Interviewer: Which surface of the target does this binder cover?

Designer: The target is an ADF-H domain-containing protein from Coemansia. The 76-residue minibinder covers a methionine-bearing helix, the nearby N-terminus and a largely acidic patch. All structures and binding outcomes here are computed estimates, untested by experiment.

Interviewer: The target sequence is: MASVTCTIEPSVLEDVKKFRLKKPSESLQVYVAKIDRDSQTVVHDETFESIGFDELVEELPEDAPRYVIVSYRHQYDDGRVSYPLVFIYYCPVTSAMQTRMLYASTQQLFEKEAELGKSYMLQNKDELNKEWLDSNLNKFAS

The starting binder, our first parent sequence, is: QELVVPEDATEADFNRFYDYVRNEMGNSQDAFQYLYDRRRRYLRRNGRTEEDDYAPERRSERRYERRRRRRRGYFQ

The two are predicted to dock like this:
Amino acid sequence: MASVTCTIEPSVLEDVKKFRLKKPSESLQVYVAKIDRDSQTVVHDETFESIGFDELVEELPEDAPRYVIVSYRHQYDDGRVSYPLVFIYYCPVTSAMQTRMLYASTQQLFEKEAELGKSYMLQNKDELNKEWLDSNLNKFAS
Amino acid sequence: QELVVPEDATEADFNRFYDYVRNEMGNSQDAFQYLYDRRRRYLRRNGRTEEDDYAPERRSERRYERRRRRRRGYFQ
Repeated sequence: MASVTCTIEPSVLEDVKKFRLKKPSESLQVYVAKIDRDSQTVVHDETFESIGFDELVEELPEDAPRYVIVSYRHQYDDGRVSYPLVFIYYCPVTSAMQTRMLYASTQQLFEKEAELGKSYMLQNKDELNKEWLDSNLNKFAS
Repeated sequence: QELVVPEDATEADFNRFYDYVRNEMGNSQDAFQYLYDRRRRYLRRNGRTEEDDYAPERRSERRYERRRRRRRGYFQ
């Protein structure tokens, strides 16, 4: 009855496809998904058309995880610019144990079905800023 | 590697098992399903329900969602 691997609401997958096709922007564009515990389904949480890092941090819950997809303008060390879709697995240590298991178990399925690349784990939302993202993206781009 | 949860596992043990599945077993769905089922058994043995375990998180999320909705509704 209680499968730890959640299903994904089909509209979420459609949302991510549309999100991937949005025009690039200098500000962050963010799609947030969450697991609805009662239905054990990944559902839409919030979409931000233009948001800064400090505001995004304030919009994340203190004690619950989220799947966060960011369209981010990244300039690589060699001067190239891209607009990668960055998947951030936000999992604060204060979230309930069973909630953390649901998100962790479902992460690979979500990555596969939403056609997302490598995820970056975030446990302390105050660490989320431009420097953090640039550092992670540059390490894996080289 | 096979994960085995002992009958006398503690709350701290469950945190270690979670970390082990995540860090050493690649978020194995089978391993998390096993751990999830053993967690439910643990809760029952200690007179706790899943709802009791989630209640503080649910309250925190409800407060967070009310703040967000008020901001957006106010500016619509």

What does changing binder Glu50 to Asp do to the strength of the complex?

Designer: Nothing notable is predicted. In the binder's third helix, Glu50 rests against target Gln98, while the shorter Asp keeps the charge and hydrogen-bonds to it. The parent sequence changes only when a design improves on it, so Glu stays.

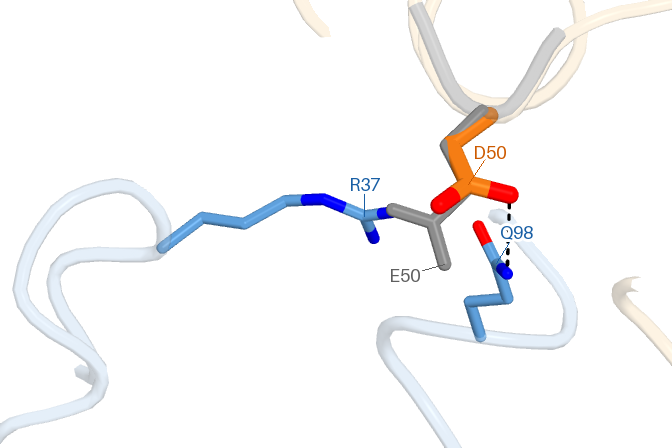
Binder Glu50 to Asp, with the old side chain gray, the new one orange, and target Arg37 and Gln98 blue. In every panel, a dashed line is a polar contact in that particular model; a bond that most other predictions lack is treated as absent in the text.

Interviewer: Would Glu61 to Asp be expected to raise or lower binding?

Designer: Neither, most likely. Shortening this third-helix side chain loses a salt bridge to target Arg66 and contact with Ala64. The binder shifts and its Asp53 reaches target Gln98, which may compensate.

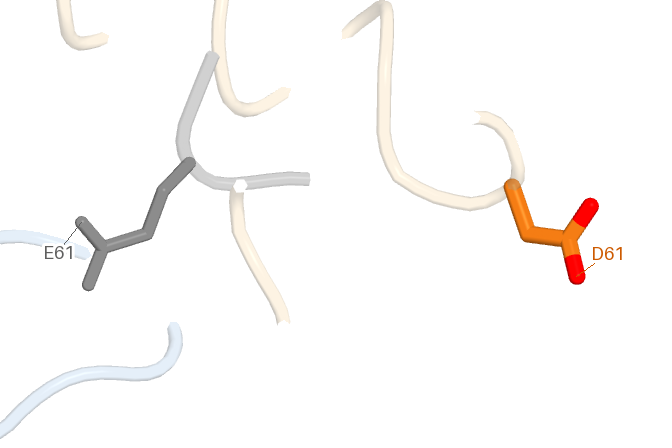
Binder Glu61 to Asp, with the old binder laid onto the new pose and no target residue close enough to draw.

Interviewer: With Tyr18 changed to Phe, would the binder hold on more firmly?

Designer: No, about as firmly in the model. Either ring reaches from the first helix to target Met97, Arg100, Met101 and Ala104, so the hydroxyl seems dispensable here.

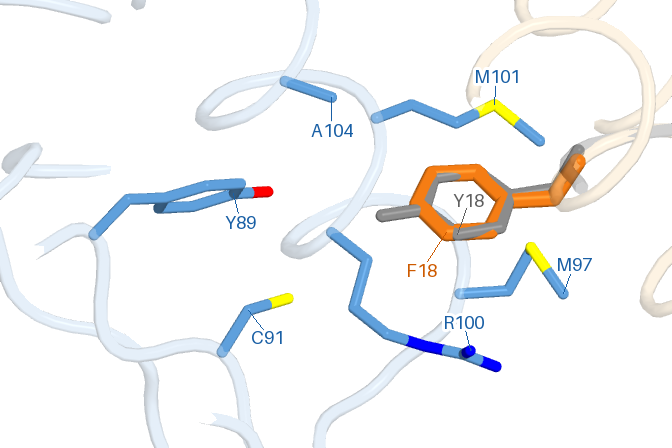
Binder Tyr18 to Phe, beside target Met97, Arg100, Met101 and Ala104.

Interviewer: Does the Asn15 to Gln design outperform the parent sequence?

Designer: No, they are predicted to bind alike. Both first-helix amides touch target Met97 and hydrogen-bond to Arg100, despite their different lengths.

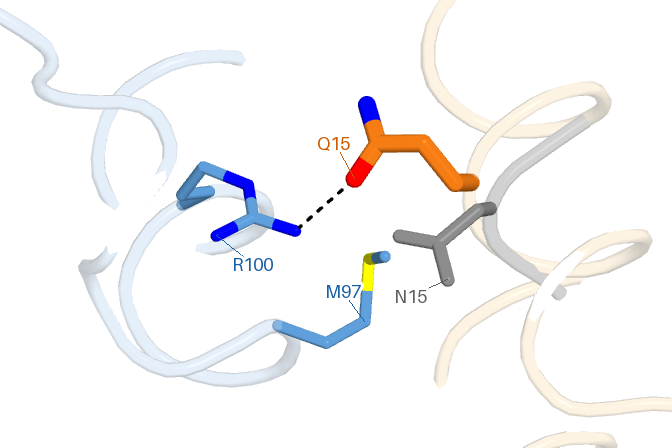
Binder Asn15 to Gln, beside target Met97 and Arg100.

Interviewer: What does Arg39 to His do to the complex?

Designer: It strengthens it, by prediction. In the second helix, Arg lies against target Met97 and Gln98. The compact His ring keeps both contacts, adds Met101 and hydrogen-bonds to Gln98, which plausibly suits this partly greasy, partly polar spot. His39 joins the parent sequence.

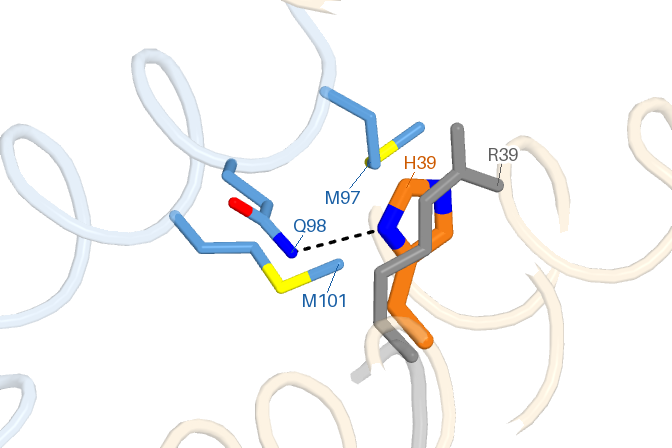
Binder Arg39 to His, beside target Met97, Gln98 and Met101.

Interviewer: Should Tyr64 to Arg raise or lower binding?

Designer: Predicted binding hardly moves. This third-helix Tyr covers target Glu59, Leu60 and Pro61. Arg keeps the Pro61 contact and a hydrogen bond to the Glu59 backbone. It gains a salt bridge to target Asp45, perhaps offset by reduced packing and the nearby positive charge of target Arg66.

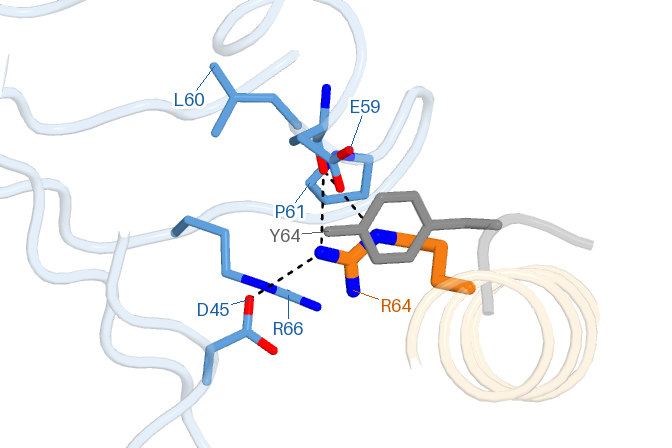
Binder Tyr64 to Arg, among target Asp45, Glu59, Leu60, Pro61 and Arg66.

Interviewer: Would Tyr36 to Trp give a firmer hold?

Designer: No, the modelled hold is similar. From the second helix, both rings contact target Val4, Gln98, Met101 and Leu102, so the extra bulk appears merely tolerated.

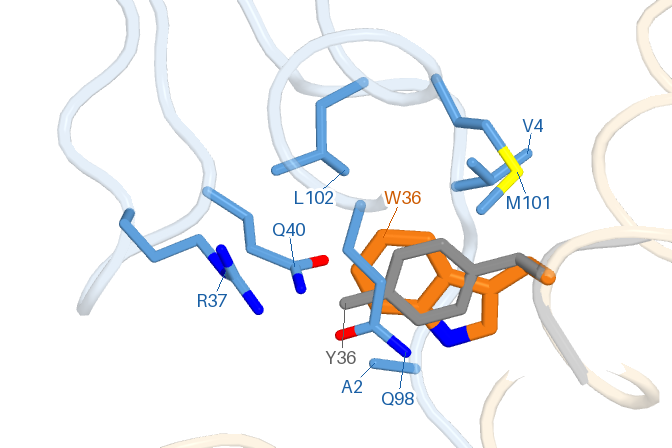
Binder Tyr36 to Trp, among target Val4, Gln98, Met101 and Leu102.

Interviewer: Does Asn27 to His beat the parent sequence?

Designer: No, their computed binding is comparable. In the parent sequence, this loop Asn only grazes target Ala104, Gln107 and Gln108. His hydrogen-bonds to the Ala104 backbone and leans on Gln108, without evident benefit.

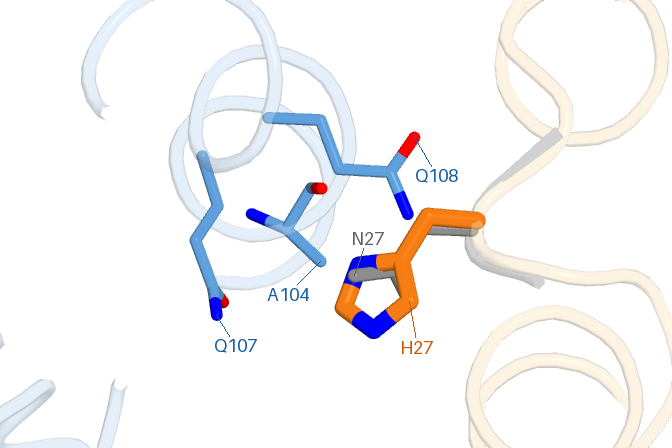
Binder Asn27 to His, near target Ala104, Gln107 and Gln108.

Interviewer: How does His39 to Asn affect the strength of the complex?

Designer: It weakens it greatly, by prediction. His fits against target Met97, Gln98 and Met101, whereas the Asn design cannot be placed reliably on the target. Asn may be too small to replace the ring, but there are no dependable new contacts to judge from.

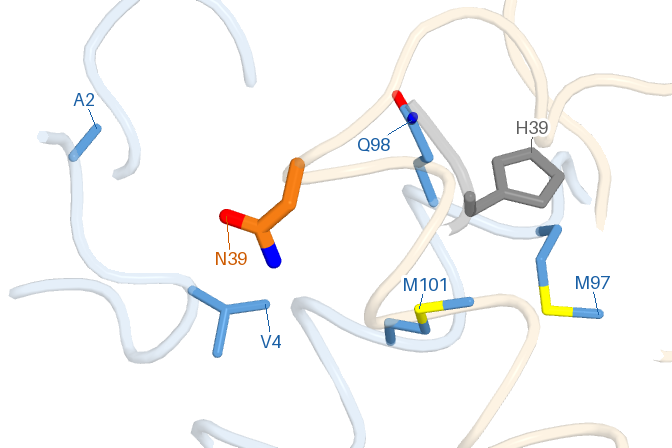
Binder His39 to Asn, laid onto the earlier design's pose beside target Met97, Gln98 and Met101.

Interviewer: Would Glu50 to Lys raise or lower binding?

Designer: Lower it, the model suggests. Glu rests on target Gln98, while Lys only brushes Gln98 and Arg37. Since Asp is tolerated, the trouble may be a positive charge near that target arginine.

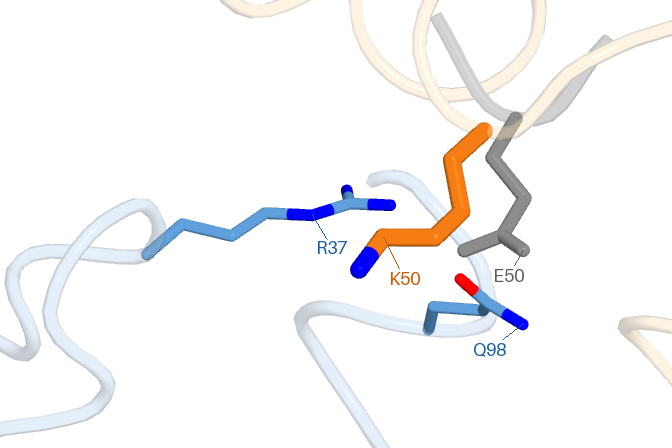
Binder Glu50 to Lys, near target Arg37 and Gln98.

Interviewer: Would the binder grip more tightly with Phe32 changed to Leu?

Designer: No, a similar grip is expected. This second-helix Phe touches target Met101, Ala104 and Ser105. Leu loses Met101 but remains hydrophobic and keeps the other two, which apparently suffices.

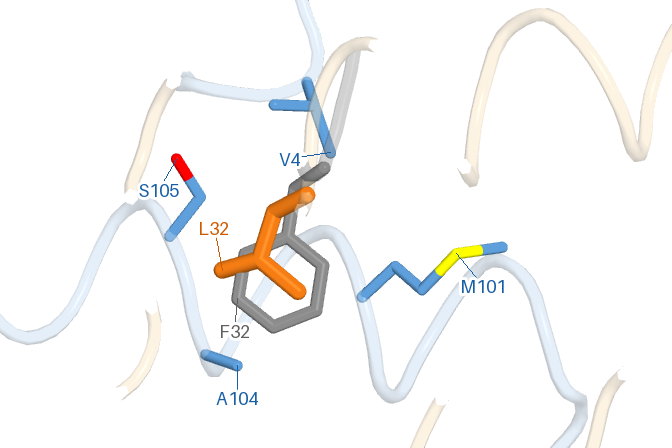
Binder Phe32 to Leu, beside target Met101, Ala104 and Ser105.

Interviewer: Does the Asn27 to Gly design bind better than the parent sequence?

Designer: No, they come out level in the prediction. Gly barely reaches target Gln108, and Asn's contacts are already marginal, so removing the side chain probably sacrifices little.

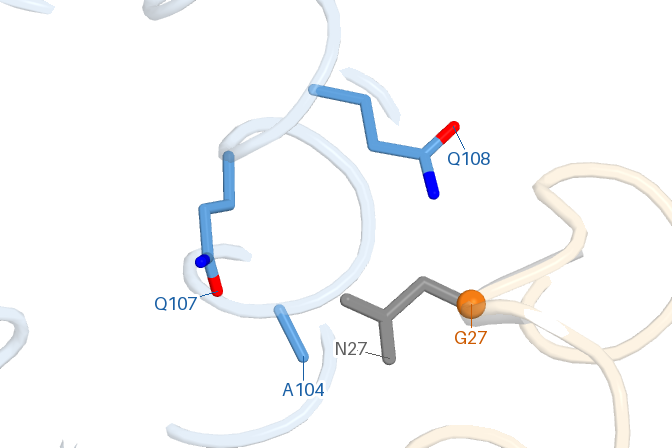
Binder Asn27 to Gly, near target Ala104, Gln107 and Gln108.

Interviewer: What does Arg72 to Lys do to binding strength?

Designer: Nothing notable in the model. Near the end of the third helix, either positive side chain forms a salt bridge with target Glu46.

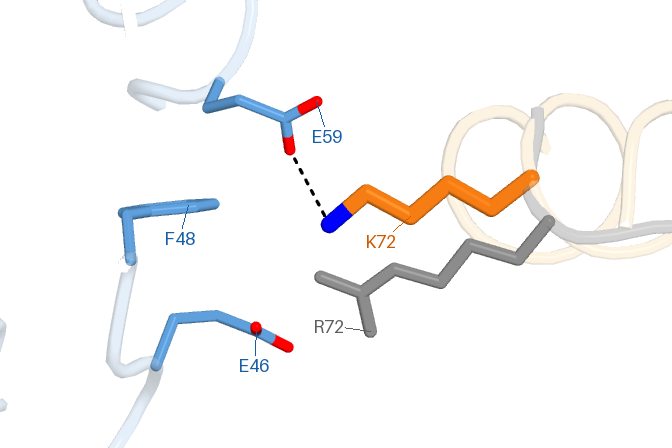
Binder Arg72 to Lys, near target Glu46, Phe48 and Glu59.

Interviewer: Is Phe32 to Tyr expected to raise or lower binding?

Designer: It would likely leave it unchanged. The ring still meets target Met101, Ala104 and Ser105, and the added hydroxyl finds no hydrogen-bond partner on the target.

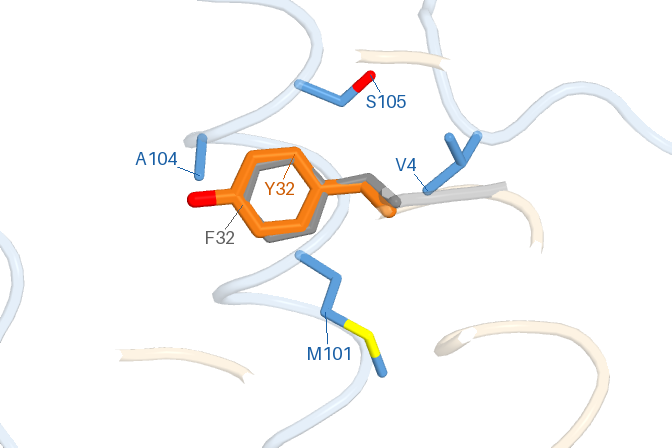
Binder Phe32 to Tyr, beside target Met101, Ala104 and Ser105.

Interviewer: Would His39 to Leu make the binder hold more firmly?

Designer: No, less firmly, by prediction. Leu still contacts target Met97, Gln98 and Met101, but cannot make the hydrogen bond to Gln98. Taken with Arg and Asn, this suggests that the position needs the ring's shape and polarity together.

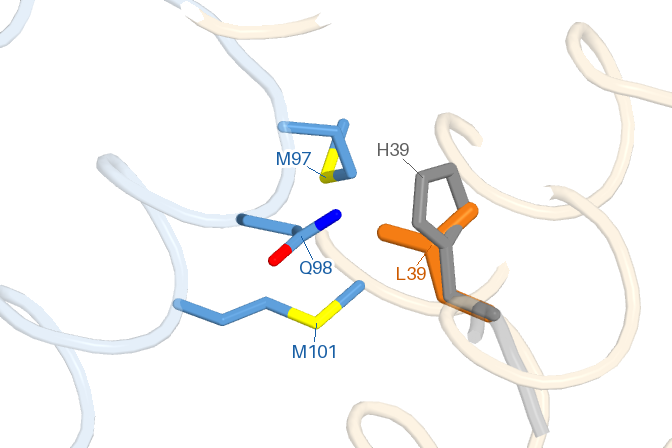
Binder His39 to Leu, beside target Met97, Gln98 and Met101.

Interviewer: Does Tyr64 to Phe outperform the parent sequence?

Designer: Yes, it is predicted to bind better. Phe gives up the hydrogen bond to the target's Glu59 backbone but still covers Glu59, Leu60 and Pro61. Binder Arg68 now bonds to that backbone and forms a salt bridge with Glu59. Tyr and Arg at position 64 both engage the backbone themselves, so Phe may free it for Arg68. The substitution is carried forward.

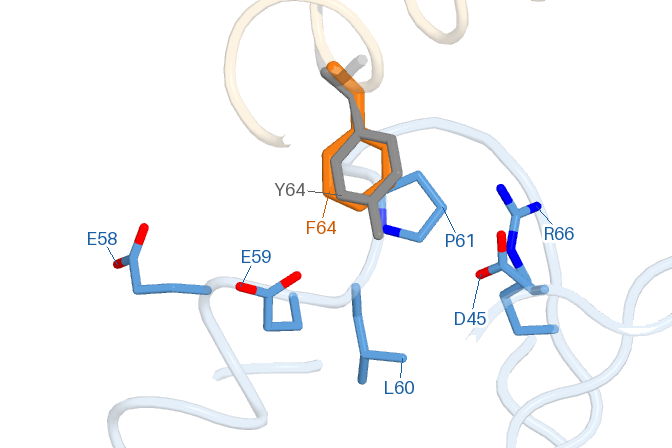
Binder Tyr64 to Phe, beside target Glu59, Leu60 and Pro61.

Interviewer: What does Arg71 to Trp do to the complex?

Designer: Its computed strength stays about the same. This third-helix Arg forms a salt bridge with target Glu59 and a hydrogen bond to the Glu58 backbone, while Trp makes no lasting contact. The contacts don't explain why that loss costs so little.

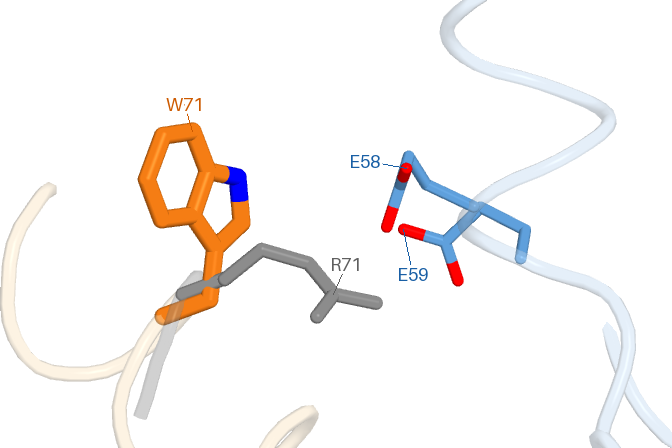
Binder Arg71 to Trp, near target Glu58 and Glu59.

Interviewer: Which design comes out best overall?

Designer: The one combining Arg39 to His with Tyr64 to Phe. It is predicted to bind far better than the starting binder, and its interface is modelled with confidence.

Its sequence is: QELVVPEDATEADFNRFYDYVRNEMGNSQDAFQYLYDRHRRYLRRNGRTEEDDYAPERRSERRFERRRRRRRGYFQ

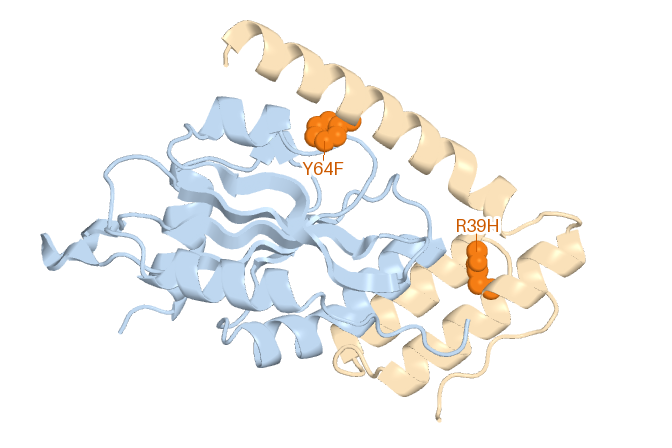
The whole final complex, with the target pale blue, the binder pale orange, and binder His39 and Phe64 as orange spheres.

Interviewer: So what does this target want from a binder?

Designer: The predictions favor hydrophobic cover for the target helix around Met97 and Met101, supplied by binder Tyr18, Phe32, Leu35 and Tyr36. There is latitude here: Phe serves at 18, Leu or Tyr at 32, and Trp at 36. Binder position 39 is more selective, preferring His, which touches both methionines while hydrogen-bonding to target Gln98.

Along the third helix, they favor an acidic residue at binder position 50 and Phe at 64, lying over target Glu59 to Pro61. Binder Arg68 pairs with target Asp45 and Glu59, and Arg or Lys at binder position 72 pairs with target Glu46. Binder positions 27, 61 and 71 tolerate the substitutions tried, so a contact gained or lost need not change predicted binding.

The predictions argue against Lys at binder position 50, and against replacing His39 with Leu or, above all, Asn.